User: The target is macrophage migration inhibitory factor from Neoheterodontei.

Target sequence: MMPRFAIVMRTNIEKLDDKTTFLKNTSQYLSKRLETEEKSLSLELQTGVCIMRGGSMDKAFNIDIHHNTDSVDKVTKVQIAEDIATFINKELNINIDKTLVLFFDTRKCS

Starting minibinder: GPYYFELDFPAEQRAFRRLDDAARRGAPPAELARRAQRFHRLVRRRARANPDDEEVQDNLRQVVAYLRADYGPRVGIDFEQ

Predicted complex (target, then binder):
């Protein structure tokens, strides 16, 4: 069975110039990075969310990754988180230190 | 680097969700403190029950870093491992 991911993204950026383009780019990137198909991804983006990180209201990004796969383990979680933070830095100019990546295994009664 | 952690246990997931939802609602610092402390205690309890599990210990470190960054100043608590 192809791995499935339900992904919720939140940022304190109030307004992205082109949310559709960001979502398309993110879908393409994540399908490749997570070794799945775009049709197996569900992406939600919430902008204008009140986020303070490190006592700062600087641009920040949160991504919740709901997955059903064994390929997300302690070694790959770190690598995935670093790679996603790098992608978000490139796309949105959000400092890597301002990105949070959460993993939820849906098979474990999320 | 980025913050990252995994929430595989239902009680931890619920505690995190309640904290995150409260923050998004603009809940007062007292509620945020209570919910952050509940989440913190659950993660710490599991880590203390599994002292030799490196993944569990790293997860606690990351949760503490997250709580210090996102909630510590807001609620006046110094979250510790």
């Amino acid at each position: 069975m192809m791995p499935r991911f339900a992904i919720v993204m939140r940022t304190n950026i109030e307004k992205l110039d082109d949310k559709t383009t960001f979502l398309k780019n993110t879908s393409q990137y994540l399908s490749k990075r997570l070794e799945t198909e775009e049709k197996s991804l569900s992406l939600e983006l919430q902008t204008g969310v009140c986020i303070m990180r490190g006592g700062s209201m600087d641009k920040a990004f949160n991504i919740d990754i709901h997955h059903n796969t064994d390929s997300v383990d302690k070694v790959t979680k770190v690598q995935i988180a670093e790679d996603i933070a790098t992608f978000i830095n490139k796309e949105l100019n959000i400092n890597i230190d301002k990105t949070l990546v959460l993993f939820f295994d849906t098979r474990k009664c999320s | 680097g980025p913050y990252y952690f995994e929430l595989d246990f239902p009680a931890e997931q619920r505690a995190f969700r309640r904290l995150d939802d409260a923050a998004r609602r603009g809940a007062p610092p007292a509620e945020l403190a209570r919910r952050a402390q509940r989440f913190h205690r659950l993660v710490r309890r599991r880590a203390r029950a599994n002292p030799d599990d490196e993944e569990v210990q790293d997860n606690l470190r990351q949760v503490v870093a997250y709580l210090r960054a996102d909630y510590g100043p807001r609620v006046g608590i110094d979250f510790e491992q």

Reply: Every structure and binding effect discussed here is a computational prediction, not a laboratory measurement.

User: The first round changes the binder's aspartate 20 to glutamine. Asp20, in the first helix, only grazes the target's Arg10. Does the variant gain or lose predicted affinity?

Reply: Neither; predicted affinity is about the same. Gln20 also just grazes Arg10, so the charge probably contributes little in this design. Elsewhere, binder Phe16 loses touch with target Phe104. Asp20 stays.

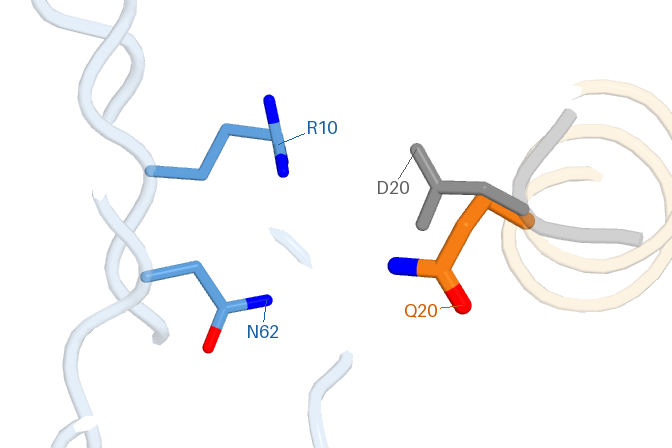
Aspartate 20 to glutamine near target Arg10 and Asn62, with the old side chain gray, the new one orange and target residues blue. Here and below, any dashes link polar atoms that lie close in one sampled model; some don't hold up in repeat predictions, and the text doesn't count them.

User: I only have budget for variants that improve binding. Does proline 2 to valine qualify? This binder loop residue rests against target Ala81, Glu82, Ala85 and Thr99.

Reply: It doesn't; predicted binding is essentially flat. Valine reaches the same residues, suggesting that either small nonpolar side chain suits this patch, though binder Gly1 loses its backbone hydrogen bond to target Asp97. Pro2 stays.

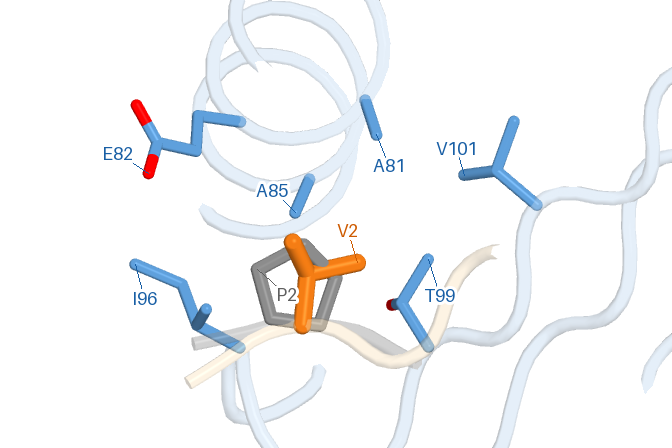
Proline 2 to valine, with target Ala81, Glu82, Ala85 and Thr99.

User: Binder Ala69, in the third helix, makes a backbone hydrogen bond with target Gly54. Is complex formation favored or disfavored by alanine 69 to arginine?

Reply: Neither, by prediction, so Ala69 stays. Arginine gives up the Gly54 bond, lies against target Asp97 and bonds to its backbone, but also approaches the positive target Lys98. These changes, with others across the interface, may roughly cancel.

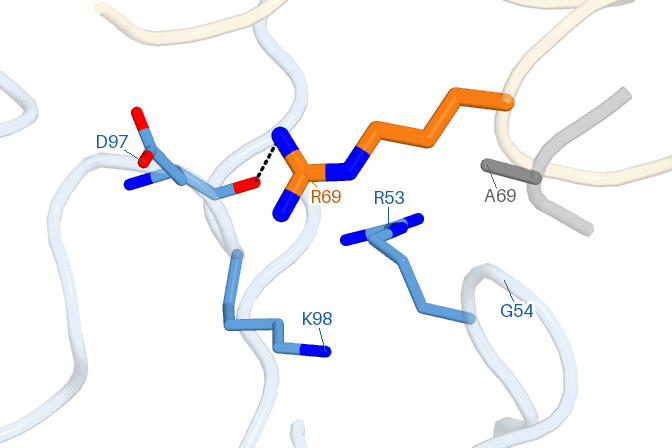
Alanine 69 to arginine, with target Gly54, Asp97 and Lys98.

User: Binder Leu7, just past the strand, makes a backbone hydrogen bond with target Phe103 and leans on Phe104. Does leucine 7 to valine gain or lose affinity?

Reply: It gains predicted affinity and joins the best design so far. Valine keeps both interactions. Binder Asp8 now bonds to the backbone of target Asp105, and binder Glu6 no longer crowds that residue's negative charge. A shorter, beta-branched side chain may settle the strand's end, outweighing the lost contact between Glu6 and target Phe103 and the lost salt bridge between binder Glu55 and target Lys77.

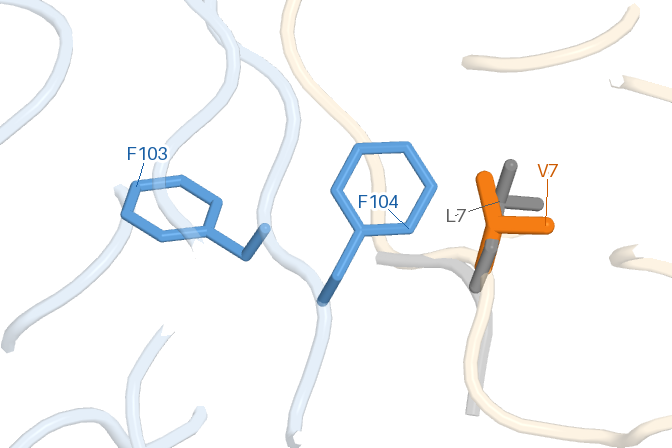
Leucine 7 to valine, with target Phe103 and Phe104.

User: Back at binder Ala69, with its backbone bond to target Gly54, does alanine 69 to lysine earn a place in my budget?

Reply: It doesn't; predicted binding goes down, and Ala69 stays. Lysine touches Gly54 without the bond, while binder Arg17 comes near the like-charged target Arg10 and binder Phe16 leaves target Phe104. Arginine also lost the Gly54 bond, but its hold on target Asp97 may have compensated.

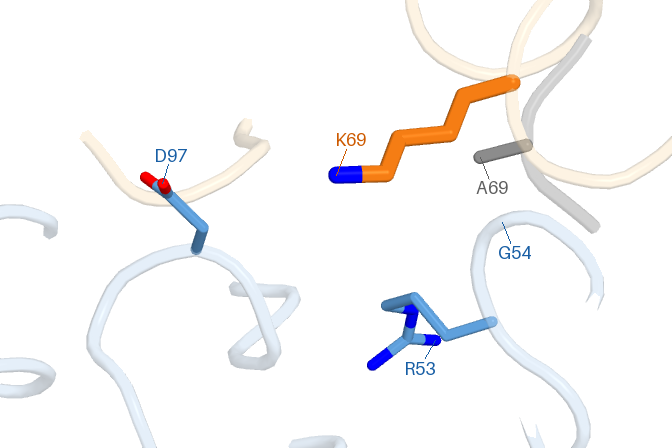
Alanine 69 to lysine, with target Arg53, Gly54 and Asp97.

User: Tyr4, on the binder's strand, nestles against target Val78, Ala81 and Val101. Does tyrosine 4 to phenylalanine favor or disfavor the complex?

Reply: The prediction disfavors it, so Tyr4 stays. Phenylalanine keeps those neighbors and adds target Phe103, so the contacts don't explain the drop. The hydroxyl seems to matter, perhaps by suiting the wet edge of this nonpolar patch.

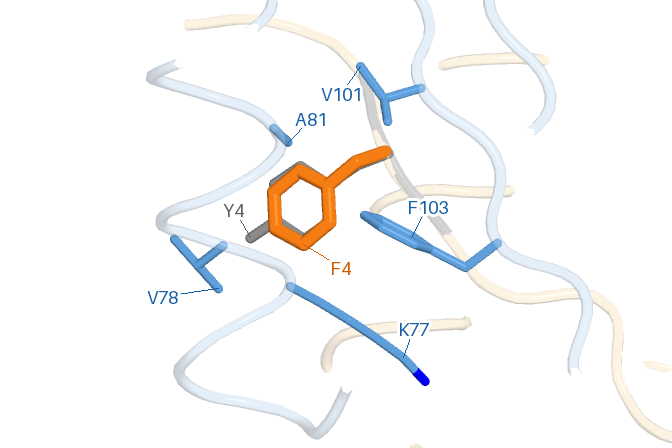
Tyrosine 4 to phenylalanine, with target Val78, Ala81, Val101 and Phe103.

User: This round pairs tyrosine 4 to lysine with arginine 74 to histidine. Binder Tyr4 covers that same patch, and Arg74, in the third helix, brushes target Met52. Is affinity gained or lost?

Reply: Predicted affinity falls sharply, and neither edit is kept. The variant cannot be placed on the target with confidence, so there are no contacts to read. Putting a charge on a nonpolar patch is the likelier culprit, but the pair cannot be separated.

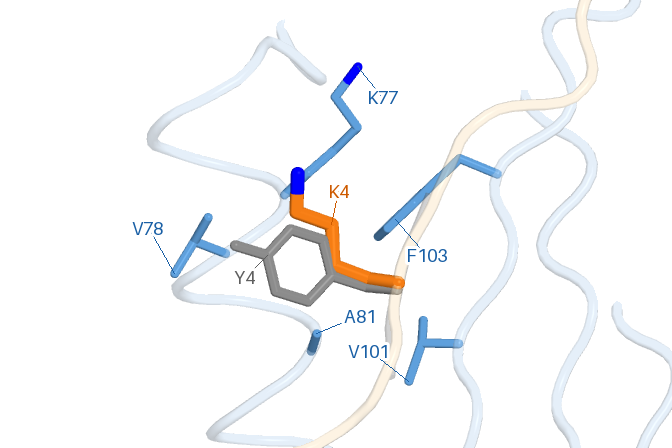
Tyrosine 4 to lysine, with target Val78, Ala81 and Val101.

User: Do phenylalanine 16 to tyrosine and tyrosine 66 to phenylalanine together qualify for my budget? From the binder's helices, Phe16 meets target Leu102 and Phe104, and Tyr66 meets target Leu100.

Reply: They qualify; predicted binding goes up, and both are carried forward. Each ring keeps its partners, and binder Asp20 now forms a salt bridge with target Arg10. Tyr16's hydroxyl may suit the polar surroundings near Arg10, or Phe66 may better match the greasy Leu100. Neither edit can be credited alone.

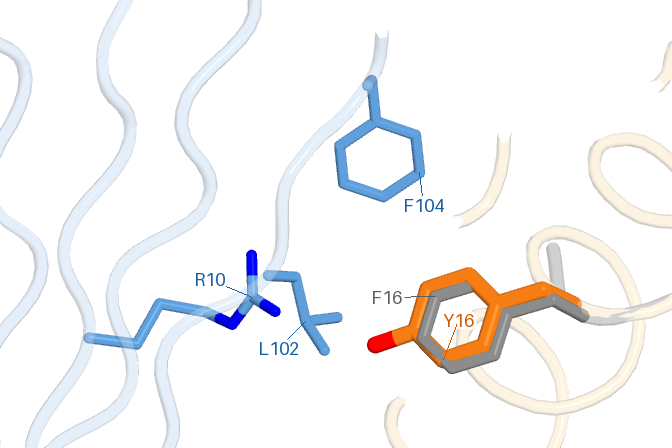
Phenylalanine 16 to tyrosine, with target Arg10, Leu102 and Phe104.

User: Tyr3, on the binder's strand, lies against target Arg53 and Leu100, with backbone bonds to Thr99 and Val101. Is complex formation favored by tyrosine 3 to isoleucine?

Reply: It is favored in the prediction, and Ile3 enters the best design so far. It keeps the backbone bonds and Leu100 but lets go of Arg53, while binder Phe5 leaves Leu100. Isoleucine is nonpolar and readily adopts a strand shape, so a better fit may count for more than extra contacts.

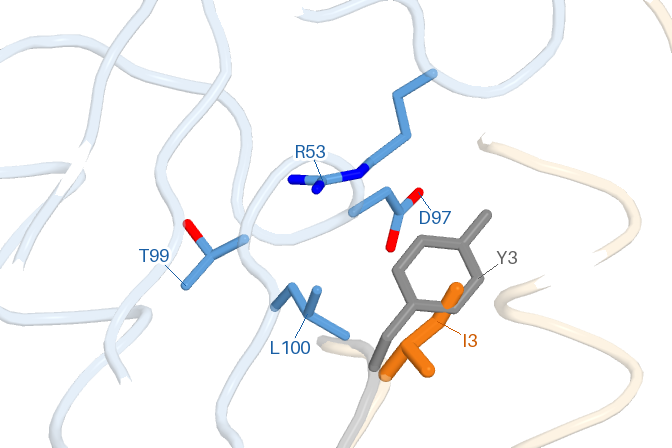
Tyrosine 3 to isoleucine, with target Arg53, Thr99 and Leu100.

User: Next come isoleucine 3 to glutamine and glutamine 13 to valine. Binder Ile3 sits on target Leu100, and Gln13, in the first helix, touches target Phe104 and Cys109. Does the pair gain or lose affinity?

Reply: It loses predicted affinity, and both edits are dropped. Gln3 keeps the backbone bonds and Leu100 and adds a hydrogen bond to target Arg53, while Val13 keeps both neighbors. The contacts don't explain the loss. A polar group beside Leu100 could be costly, as could valine's poor fit to a helix.

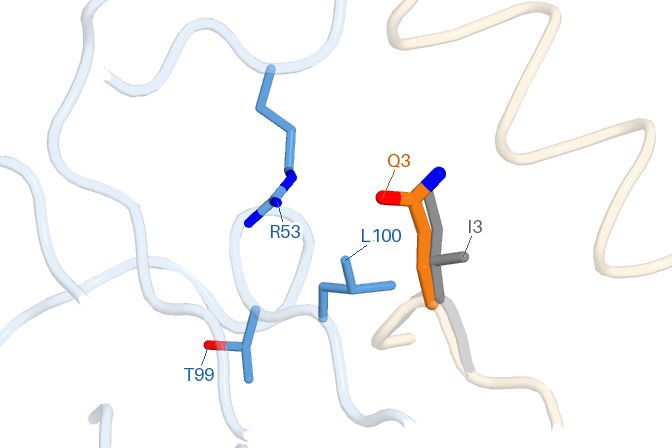
Isoleucine 3 to glutamine, with target Arg53, Thr99 and Leu100.

User: With binder Gln13 still against target Phe104 and Cys109, is glutamine 13 to arginine worth my budget?

Reply: It is; predicted binding rises, and Arg13 is carried forward. It keeps both neighbors and adds a hydrogen bond to the backbone of target Asp105. Its long stem probably lies along the nonpolar surface while its tip reaches a polar partner.

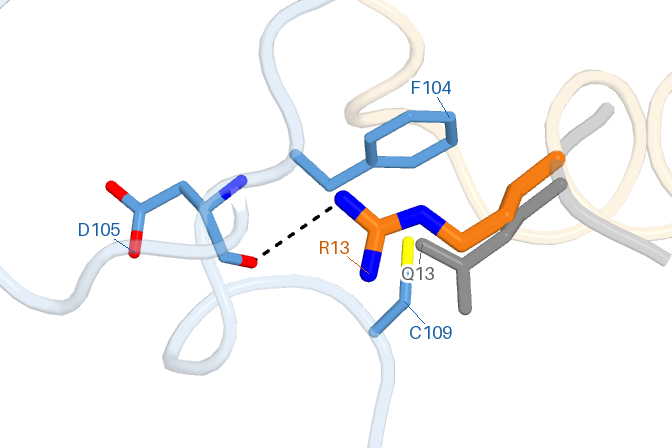
Glutamine 13 to arginine, with target Phe104, Asp105 and Cys109.

User: Binder Ile3 touches target Leu100 and pairs with the backbone of Thr99 and Val101. How does isoleucine 3 to lysine affect complex formation?

Reply: It is strongly disfavored in the prediction, so Ile3 stays. The backbone bonds survive, but lysine abandons Leu100, although binder Phe5 regains it. Binder Pro10 also loses target Cys109. Position 3 appears to need nonpolar bulk on Leu100, which a flexible, charged side chain supplies poorly.

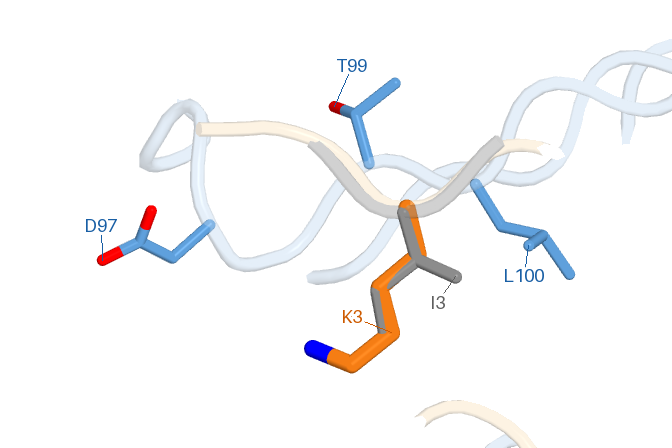
Isoleucine 3 to lysine, with target Asp97, Thr99 and Leu100.

User: Phe9, in a binder loop, only skims target Cys109. Does phenylalanine 9 to isoleucine gain or lose affinity?

Reply: Neither; predicted affinity hardly moves, and Phe9 stays. Isoleucine makes no lasting contact with the target, which suggests the ring adds little to the interface.

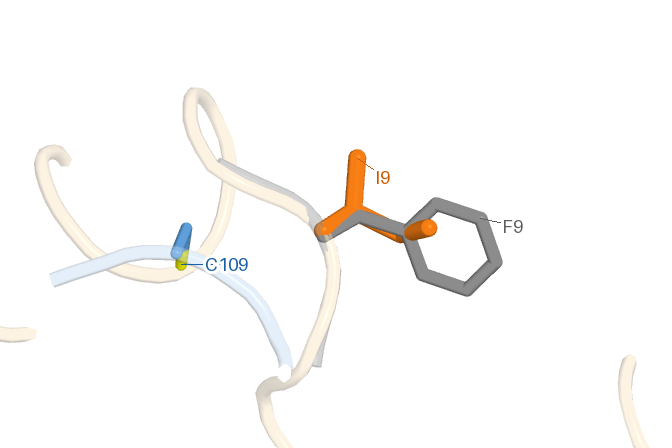
Phenylalanine 9 to isoleucine, with target Cys109.

User: Binder Arg74 has just a glancing contact with target Met52. Does arginine 74 to lysine qualify for the budget?

Reply: It doesn't; predicted binding is about level, and Arg74 stays. Lysine keeps the charge and the faint contact, so this edge position probably accepts either.

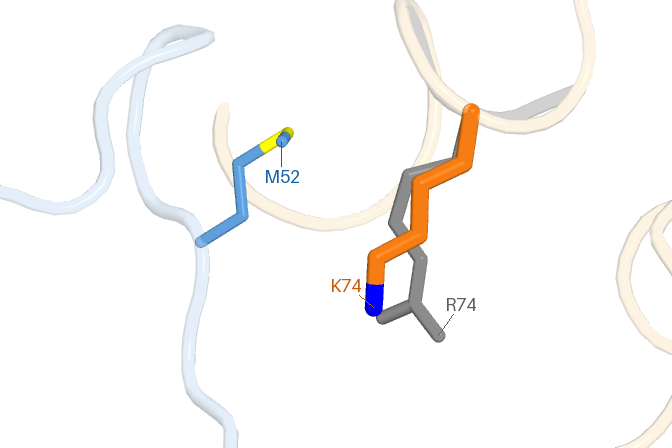
Arginine 74 to lysine, with target Met52.

User: Binder Tyr16 lies across target Leu102 and Phe104. Is the complex favored or disfavored by tyrosine 16 to valine?

Reply: Heavily disfavored, by prediction, so Tyr16 stays. Valine has no stable contact with the target. Binder Asp8 also stops resting against target Asp105, and binder Pro10 leaves target Cys109, though the binder's Glu55 regains its salt bridge to target Lys77. Valine is probably too short to span a gap that either aromatic ring can reach across.

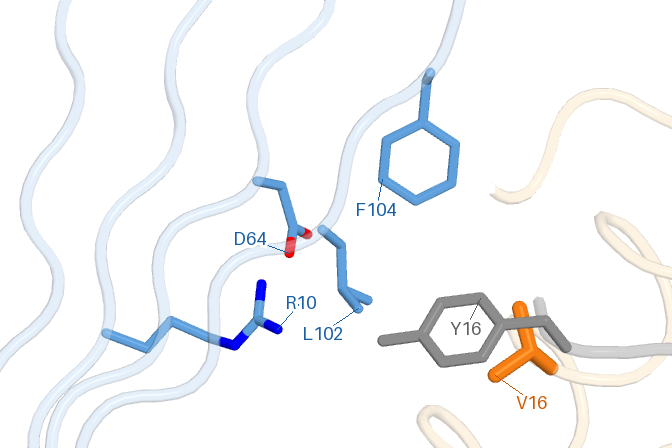
Tyrosine 16 to valine, with target Arg10, Leu102 and Phe104.

User: Binder Ala69 still has its backbone bond to target Gly54. Does alanine 69 to aspartate gain or lose affinity?

Reply: It loses predicted affinity, and Ala69 stays. Aspartate keeps the bond and presses against Gly54, so lost contacts are not the explanation. Like lysine, it may pay for bringing a charge against the target's loop without a partner, and it also suits a helix less well than alanine.

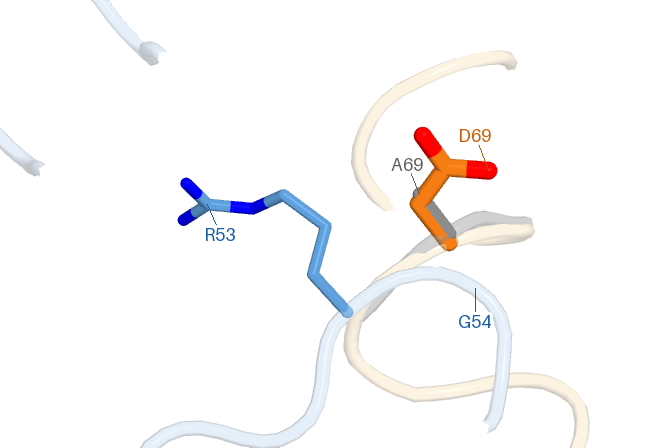
Alanine 69 to aspartate, with target Arg53 and Gly54.

User: Which design is best overall?

Reply: The one carrying Ile3, Val7, Arg13, Tyr16 and Phe66. It is predicted to bind far better than the starting design, with a confidently modelled interface.

Final sequence: GPIYFEVDFPAERRAYRRLDDAARRGAPPAELARRAQRFHRLVRRRARANPDDEEVQDNLRQVVAFLRADYGPRVGIDFEQ

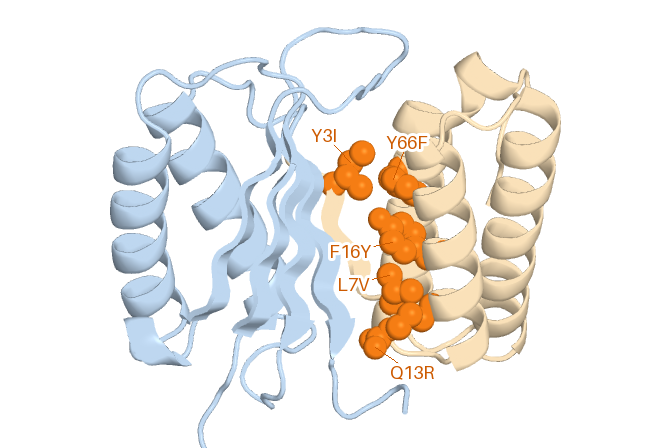
The whole final complex, with the target pale blue, the binder pale orange and side chains that differ from the start as orange spheres.

User: What does this target want from a binder?

Reply: The predictions favor a strand whose backbone, at binder positions 3, 5 and 7, pairs with target Thr99, Val101 and Phe103. Along it, they favor isoleucine at 3 against target Leu100, tyrosine at 4 over target Val78, Ala81 and Val101, and valine at 7 beside target Phe104.

From the binder's helices, they favor an aromatic ring at 16 across target Leu102 and Phe104, and arginine at 13 reaching the backbone of target Asp105. Tyr16 and Phe66 are favored as a pair. Salt bridges from binder Glu6, Asp20 and Asp70 to target Lys77, Arg10 and Arg53 border this core, though their individual value is not established.

Binder positions 2, 9 and 74 tolerate the similar side chains tried singly. The predictions argue against lysine at 3, removing the hydroxyl at 4, shrinking 16 to valine, and replacing the alanine at 69 with lysine or aspartate.